Researcher: The target is a nuclear transport factor 2 family protein from Sphingobacteriaceae, and the binder is a 90-residue minibinder.

Target sequence: MKTIKIFSLTLSLLFLLTNVKAGKPHPHAMYSVKFSITAFIDADTRGICDGLTDIIADNAKFSIIRGDDMWSFNKKQLVDHMESMSGIKQNCTTSWNIVESFNSYVLIKVKMKYPTFSRYNYVTMNECSDGWKITNISSIFIQ

Starting binder: NEEFLEIIDEAIEIAEEGIEEIEESDDDDDDDDEEETRKSVRELTRKLGKLLEPGSQYSEYVLQISKIARKPGMLPFLLQDLETLRAQAQ

Computed backbone of the complex, before any changes:
């Protein structure tokens, strides 16, 4: 059947085009969940911002939640702020755990305990072509 | 240092009140209210800087907070940074 053969060739060509985009060594091992969350925590709490922009998705949303109020910022605003704090180490203890995990989706809770308050970052990551990247952060002030 | 903490607490209160004013006021006043809030916080960061020894880790922190206070639309980040500095200085 000519029509089926043409459709099959078109699908194969589309598959080859997607493989060309992924033809470089796949970066999944470079941007694991642990790598990306550790890079974020290092930037957020220790001012170590090397590679920060790479582990955050371009359409990522960062929200600050305080009581009934919520303010949202884009990737540029978040990264610019974190980089402006480069070299500054915060006096907090930090831990993290996975709350939910599905194919290509993970939700992580980061607990940051300061002397007089805590901050929880609920971090959503998705598996992209070059690894696990942050797509959403909800930062919650806890008194 | 009680004076250092008191100035940070004043800056936090100003930032909180400025955020509330912007959220409660009409659109005509929002840019002016935000600028006034940021100016007041910057003046307090200058007072903080005068209390610190040169090269203190708090000096760099206070300097960066002052720079953030120059940027429009960053009051929630400014408040978060002030709260973090407060905890650091305990």
């Amino acid at each position: 059947m000519k029509t089926i053969k043409i459709f099959s060739l078109t699908l194969s060509l589309l598959f080859l085009l997607t493989n060309v985009k992924a033809g470089k060594p796949h970066p999944h091992a470079m941007y694991s969940v642990k790598f990306s969350i550790t890079a974020f925590i290092d930037a957020d709490t220790r001012g170590i911002c090397d590679g920060l922009t790479d582990i955050i998705a371009d359409n990522a949303k960062f929200s600050i939640i305080r009581g009934d109020d919520m303010w949202s910022f884009n990737k540029k605003q978040l990264v610019d702020h974190m980089e402006s704090m480069s070299g500054i180490k915060q006096n907090c203890t930090t831990s993290w755990n996975i709350v939910e995990s599905f194919n290509s989706y993970v939700l992580i809770k980061v607990k940051m305990k300061y002397p007089t308050f805590s901050r929880y970052n609920y971090v959503t990551m998705n598996e992209c072509s070059d690894g696990w990247k942050i797509t959403n952060i909800s930062s919650i002030f806890i008194q | 240092n009680e004076e250092f903490l008191e100035i940070i607490d004043e800056a936090i209160e100003i930032a909180e009140e400025g955020i509330e004013e912007i959220e409660e006021s009409d659109d005509d006043d929002d840019d002016d209210d935000e600028e006034e809030t940021r100016k007041s916080v910057r003046e307090l960061t200058r007072k903080l800087g005068k209390l610190l020894e040169p090269g203190s880790q708090y000096s760099e922190y206070v300097l960066q907070i002052s720079k953030i206070a120059r940027k429009p639309g960053m009051l929630p980040f400014l408040l978060q940074d002030l709260e973090t500095l407060r905890a650091q200085a305990q």

What is the site like?

Modeller: It combines target strands carrying F62, I64, R66, W71, F73, R119 and F141, a helix carrying H81 and M85, and loops that include I88, Q90, N91, Y114 and F117. The binder meets it with helices 1, 3 and 4. The structures and binding effects here, however believable, are all computed and not measured.

Researcher: Each trial is compared with the best design so far, the reference. In binder helix 3, I68 rests against target H81. What does I68F do to complex formation?

Modeller: Complex formation is predicted to be favoured, so this becomes the reference. F68 keeps H81 and also reaches target M85. The larger ring probably covers this patch of the target helix more fully, though contacts shift elsewhere too.

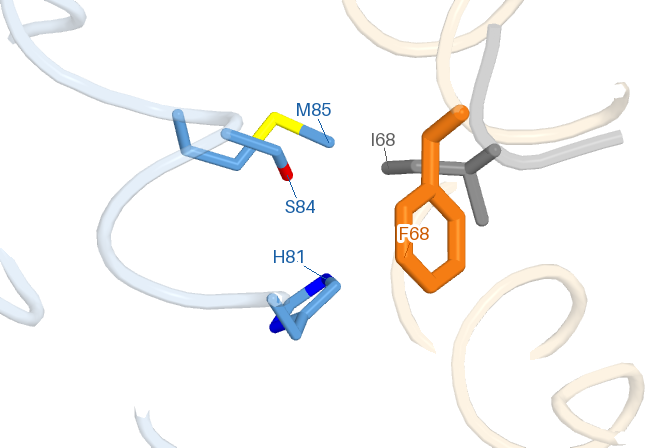
I68F near target H81, S84 and M85, with the old side chain gray, the new one orange and target residues blue. Dashes in these pictures mark polar contacts in a single prediction; the description keeps to bonds found in a majority of the models.

Researcher: Binder N1, at the start of the chain, has no lasting contact with the target. Would N1D count as an affinity-maturing swap?

Modeller: No, predicted affinity stays flat, and the reference stands. D1 makes no lasting contact either, so the added charge is presumably too remote to matter.

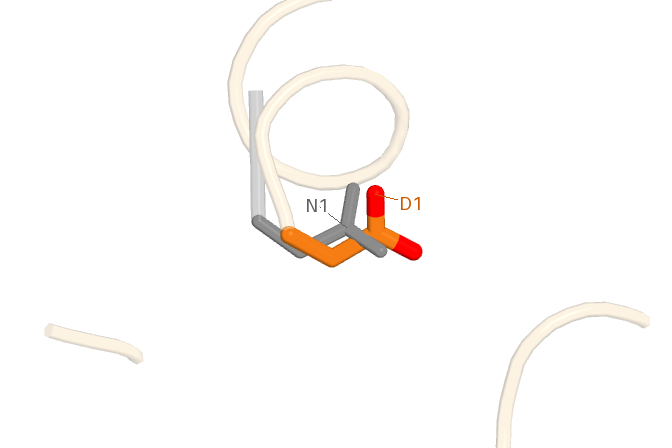
N1D, with no target residue near enough to be drawn.

Researcher: Binder M74, in the loop before helix 4, lies against target Q77. How does M74W affect binding strength?

Modeller: Predicted binding strength falls sharply, so the swap is dropped. W74 touches target Q77 and H81, but binder F68 loses target M85, and binder K71 loses its salt bridge to target D80. The bulky indole may be pushing its neighbours out of place.

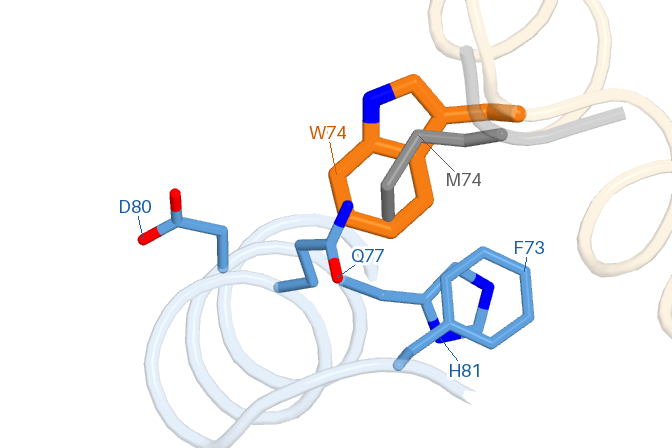
M74W with target F73, Q77, D80 and H81.

Researcher: In binder helix 4, T84 sits against target Y114. What is the effect of T84G on affinity?

Modeller: Predicted affinity increases, and the design with I68F and T84G becomes the reference. G84 only grazes target Q90 and Y114, but its neighbours gain: binder D81 meets target M85, binder E83 meets target F117, and binder A87 forms a backbone hydrogen bond to target N91. Some contacts go, including that of binder F68 with target M85. Glycine usually costs helix stability, but removing the branched side chain may let this helix settle closer.

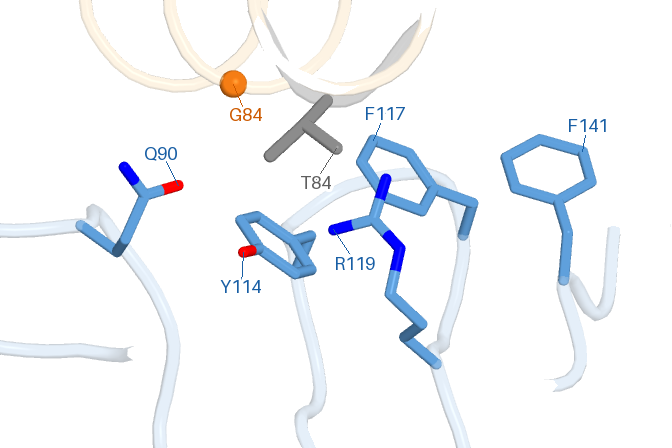
T84G with target Q90, Y114, F117, R119 and F141.

Researcher: In this reference, binder M74 touches both F73 and Q77 of the target. How does M74W affect complex formation now?

Modeller: Complex formation is predicted to be disfavoured, so M74 stays. W74 trades target F73 for H81, and the salt bridge from binder K71 to target D80 is lost again. A penalty in both backgrounds suggests that the ring fits this loop poorly.

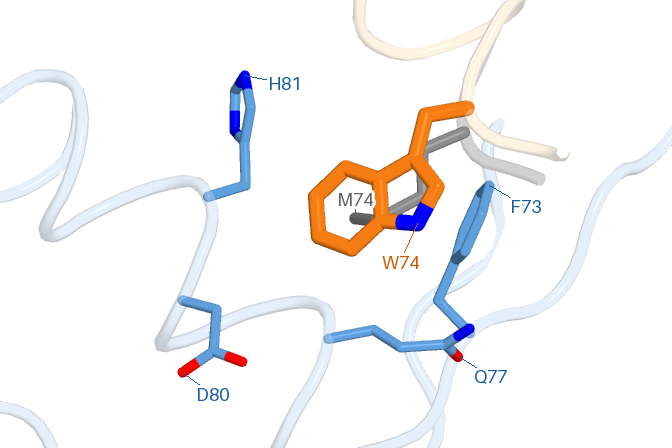
M74W in the G84 background, with target F73, Q77, D80 and H81.

Researcher: In binder helix 1, E16 forms a salt bridge with target R66. Would E16R mature affinity?

Modeller: No, it badly erodes predicted affinity and is not kept. R16 finds no stable partner, and binder E60 and Y61 lose their contacts with target I88 and Q90, respectively. Placing a positive charge near target R66 probably turns attraction into repulsion.

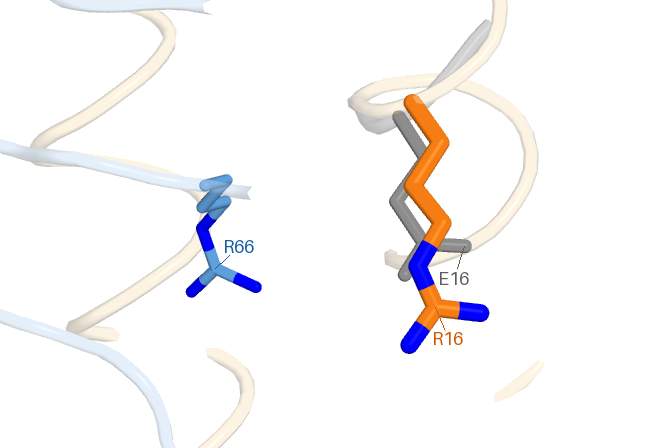
E16R with target R66.

Researcher: Binder D81, in helix 4, hydrogen-bonds to target H81 and nestles against it and M85. What is the impact of D81A on binding strength?

Modeller: Binding is predicted to be much weaker, so D81 remains. A81 keeps only target M85, and the salt bridge from binder K71 to target D80 also goes. A methyl group cannot hydrogen-bond to the histidine, which is the likely cost.

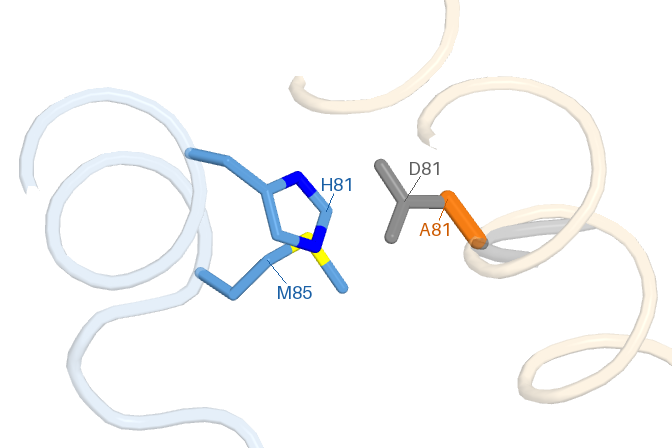
D81A with target H81 and M85.

Researcher: Binder Q64, in helix 3, just brushes target S84, M85 and I88. What does Q64K do to affinity?

Modeller: It has no discernible effect on predicted affinity, and the reference is unchanged. K64 lies along target M85 and I88 and hydrogen-bonds to the backbone of target S86, while binder E60 loses target I88. The gains may be offset by that loss, or by the cost of ordering a flexible lysine.

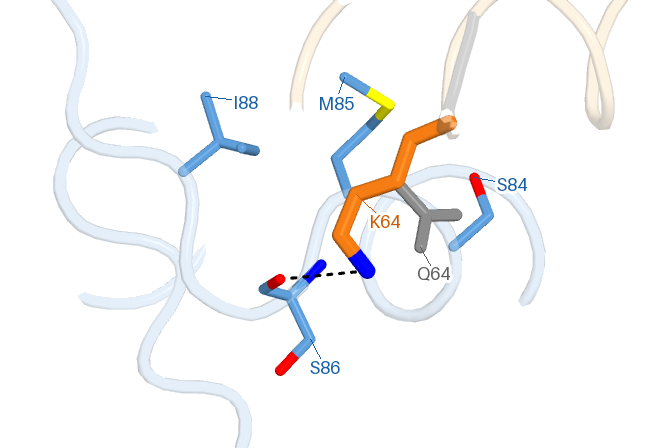
Q64K with target S84, M85, S86 and I88.

Researcher: Back to binder E16 and its salt bridge with target R66. How does complex formation respond to E16D?

Modeller: It is predicted to be essentially unaffected, so E16 stays. The shorter D16 has no persistent target contact, which suggests the bridge itself is dispensable. The arginine penalty then more likely comes from its positive charge or size than from losing the bridge.

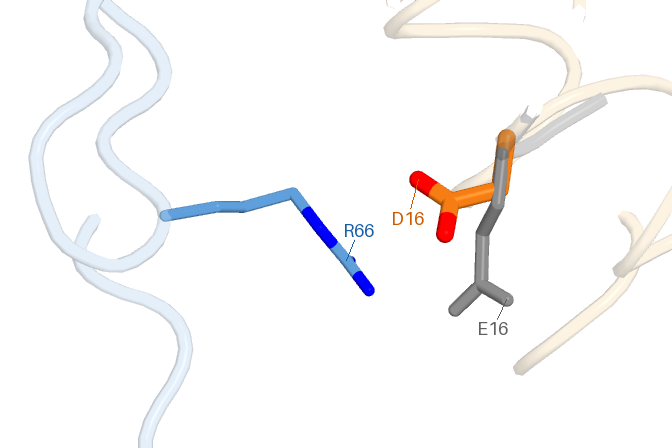
E16D with target R66.

Researcher: Binder A87, in helix 4, touches target Y114 and makes a backbone hydrogen bond to target N91. Is A87M affinity-maturing?

Modeller: No, predicted affinity drops steeply, and the swap is discarded. M87 reaches target F117 and F141 but gives up Y114 and the bond to N91. Binder E83 also loses target F117. Although methionine generally suits aromatic surroundings, its length probably prevents the close approach that alanine allows.

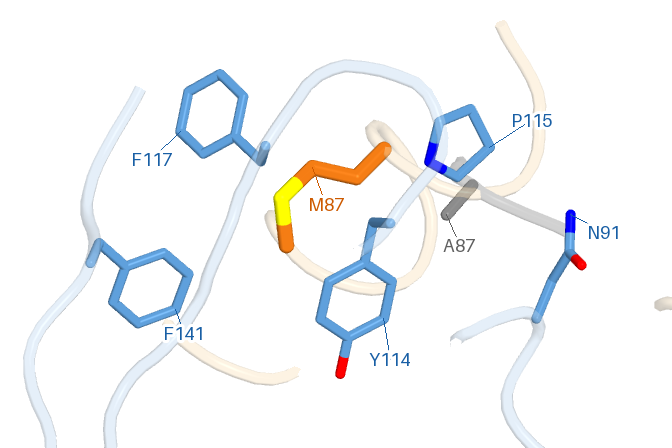
A87M with target N91, Y114, P115, F117 and F141.

Researcher: Binder E23, in helix 1, leans on target W71 and hydrogen-bonds to it, close to the negative charge of target D69. How does E23D affect binding strength?

Modeller: Predicted binding strength is about the same, so the reference holds. D23 loses the packing against target W71 but keeps the hydrogen bond, and it is still near target D69. The extra methylene of glutamate seems to add little.

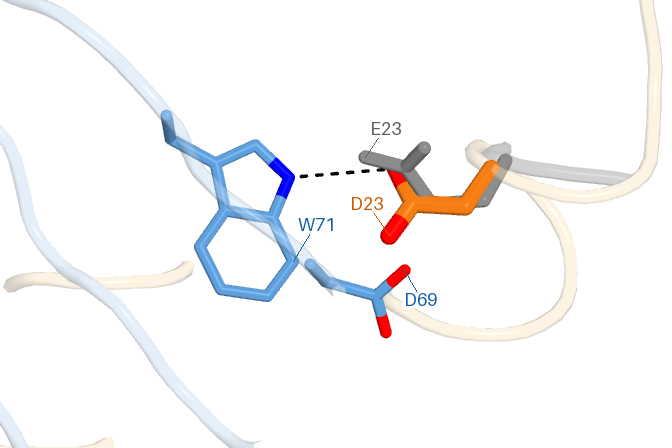
E23D with target D69 and W71.

Researcher: In binder helix 3, E60 rests on target I88. What is the effect of E60A on affinity?

Modeller: Predicted affinity decreases greatly, so E60 is retained. A60 scarcely reaches target I88. The aliphatic part of glutamate may help cover that isoleucine, but the same contact vanishes with Q64K at no net cost, so the contacts do not explain so large a drop.

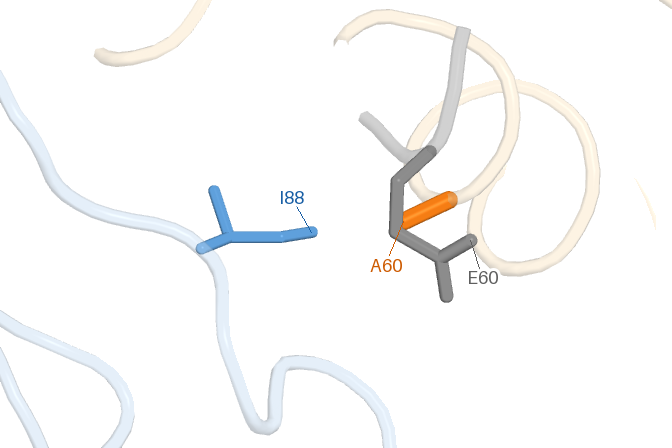
E60A with target I88.

Researcher: Binder L79, in helix 4, lies against target R66. What does L79F mean for complex formation?

Modeller: Complex formation is predicted to be strongly disfavoured, and the swap is rejected. The model cannot place this binder with confidence, so there are no reliable new contacts to describe. Aromatic rings can stack on arginine, but this one may lack the room.

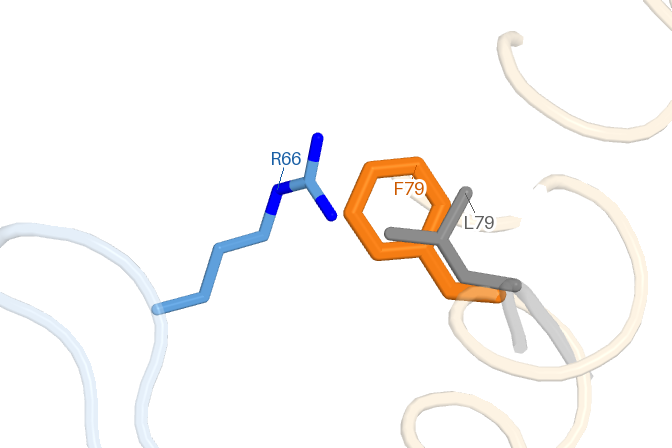
L79F with target R66.

Researcher: Binder F68 now touches only H81 on the target. Would F68L mature affinity?

Modeller: No, predicted affinity holds level, and F68 stays. L68 also sits against target H81, so an aromatic ring appears unnecessary in this background. Leucine and phenylalanine both lack isoleucine's branch next to the backbone, which may help them fit. The salt bridge from binder K71 to target D80 disappears too, so its loss alone is unlikely to explain the earlier penalties.

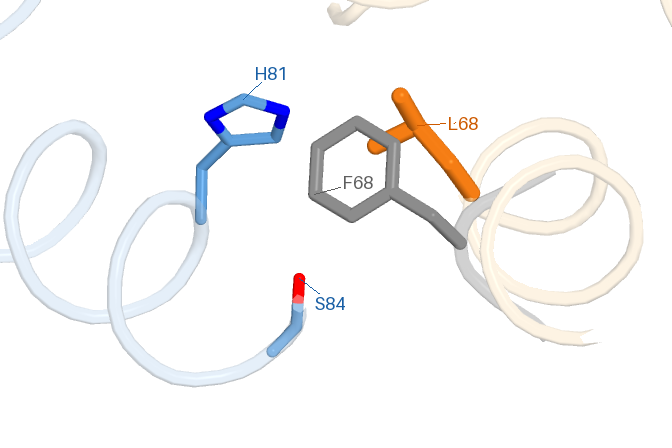
F68L with target H81 and S84.

Researcher: Binder Y61, in helix 3, covers target M85 and I88 and hydrogen-bonds to target Q90. What is the impact of Y61W on binding strength?

Modeller: Predicted binding strength decreases, so Y61 remains. W61 touches target M85, I88 and Q90, but the hydrogen bond is gone, as is the one from binder Q88 to the backbone of target K89. Tyrosine probably suits this spot by pairing a nonpolar ring with a well-placed hydroxyl.

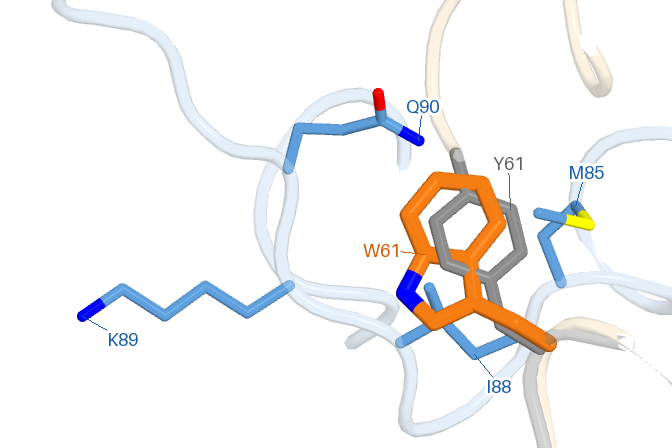
Y61W with target M85, I88, K89 and Q90.

Researcher: Binder P76, near the start of helix 4, sits against target W71 and F73. How does P76F affect affinity?

Modeller: Predicted affinity falls heavily, and the swap is set aside. No trustworthy bound arrangement emerges, so any reason is tentative. Proline is compact, packs well on aromatic rings and suits the start of a helix, and phenylalanine may spoil both the fit and the local backbone shape.

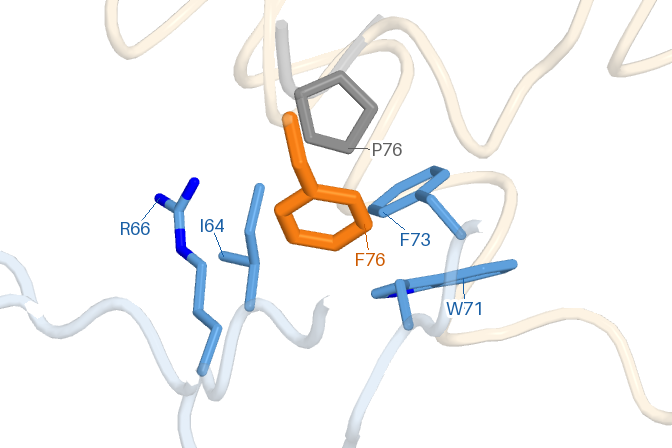
P76F with target I64, R66, W71 and F73.

Researcher: Return to binder M74, against target F73 and Q77. What does M74S do to complex formation?

Modeller: It is predicted to leave complex formation much as it is, so the reference stands. S74 keeps no regular target contact, while binder Q64 and F68 pick up target S84. Methionine's contacts appear expendable, which points to bulk as the trouble with tryptophan.

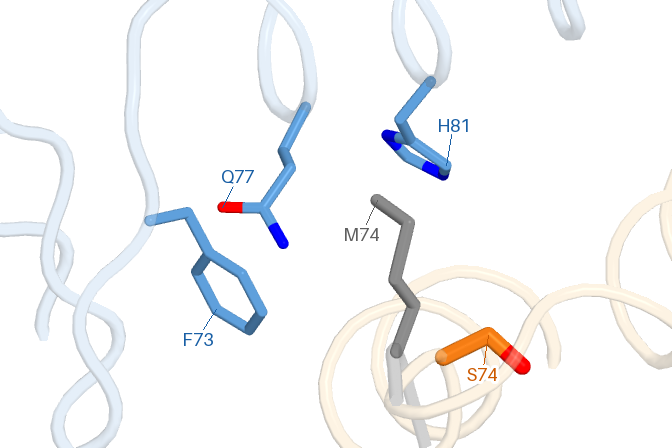
M74S with target F73, Q77 and H81.

Researcher: Binder A87 still has its contact with target Y114 and its backbone bond to target N91. Would A87W be affinity-maturing?

Modeller: No, it severely erodes predicted affinity and is not kept. W87 loses both and touches target Q143 instead, while binder D81 loses target M85 and binder E83 loses target F117. As with methionine, a large side chain seems to keep helix 4 from seating properly.

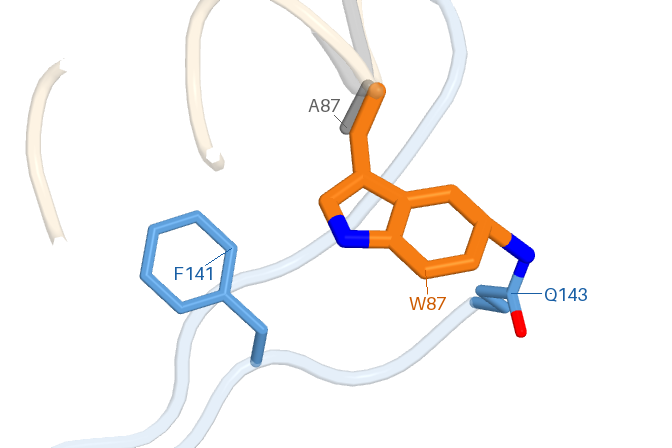
A87W with target F141 and Q143, with the old binder overlaid on the new pose.

Researcher: Which design is best overall?

Modeller: The one carrying I68F and T84G. It is predicted to bind far better than the start, and its interface is modelled with confidence.

Final binder: NEEFLEIIDEAIEIAEEGIEEIEESDDDDDDDDEEETRKSVRELTRKLGKLLEPGSQYSEYVLQISKFARKPGMLPFLLQDLEGLRAQAQ

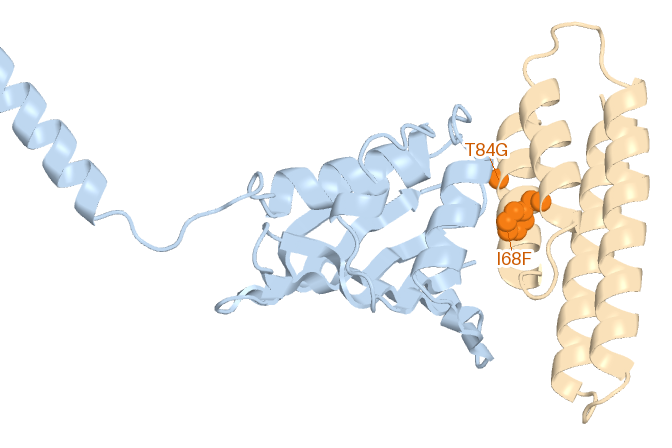
The final complex, with the target pale blue, the binder pale orange and the side chains that differ from the start as orange spheres.

Researcher: What does this target want from a binder?

Modeller: The predictions favour a closely seated helix 4. On the binder, that means compact P76 against target W71 and F73, leucine at 79 beside target R66, D81 hydrogen-bonding to target H81, and very small residues at 84 and 87 facing target Y114. Binder F77 fills a hydrophobic patch around target F62, I64 and F73, and binder E83 pairs with target R66 and R119, though no trial tests either.

In helix 3, they favour E60 by target I88, Y61 bonding to target Q90, and phenylalanine or leucine at 68 against target H81. Binder positions 16 and 23 accept either acidic residue, and 1, 64 and 74 show some tolerance. They disfavour arginine at 16, alanine at 60 or 81, tryptophan at 61, and extra bulk at 74, 76, 79 or 87.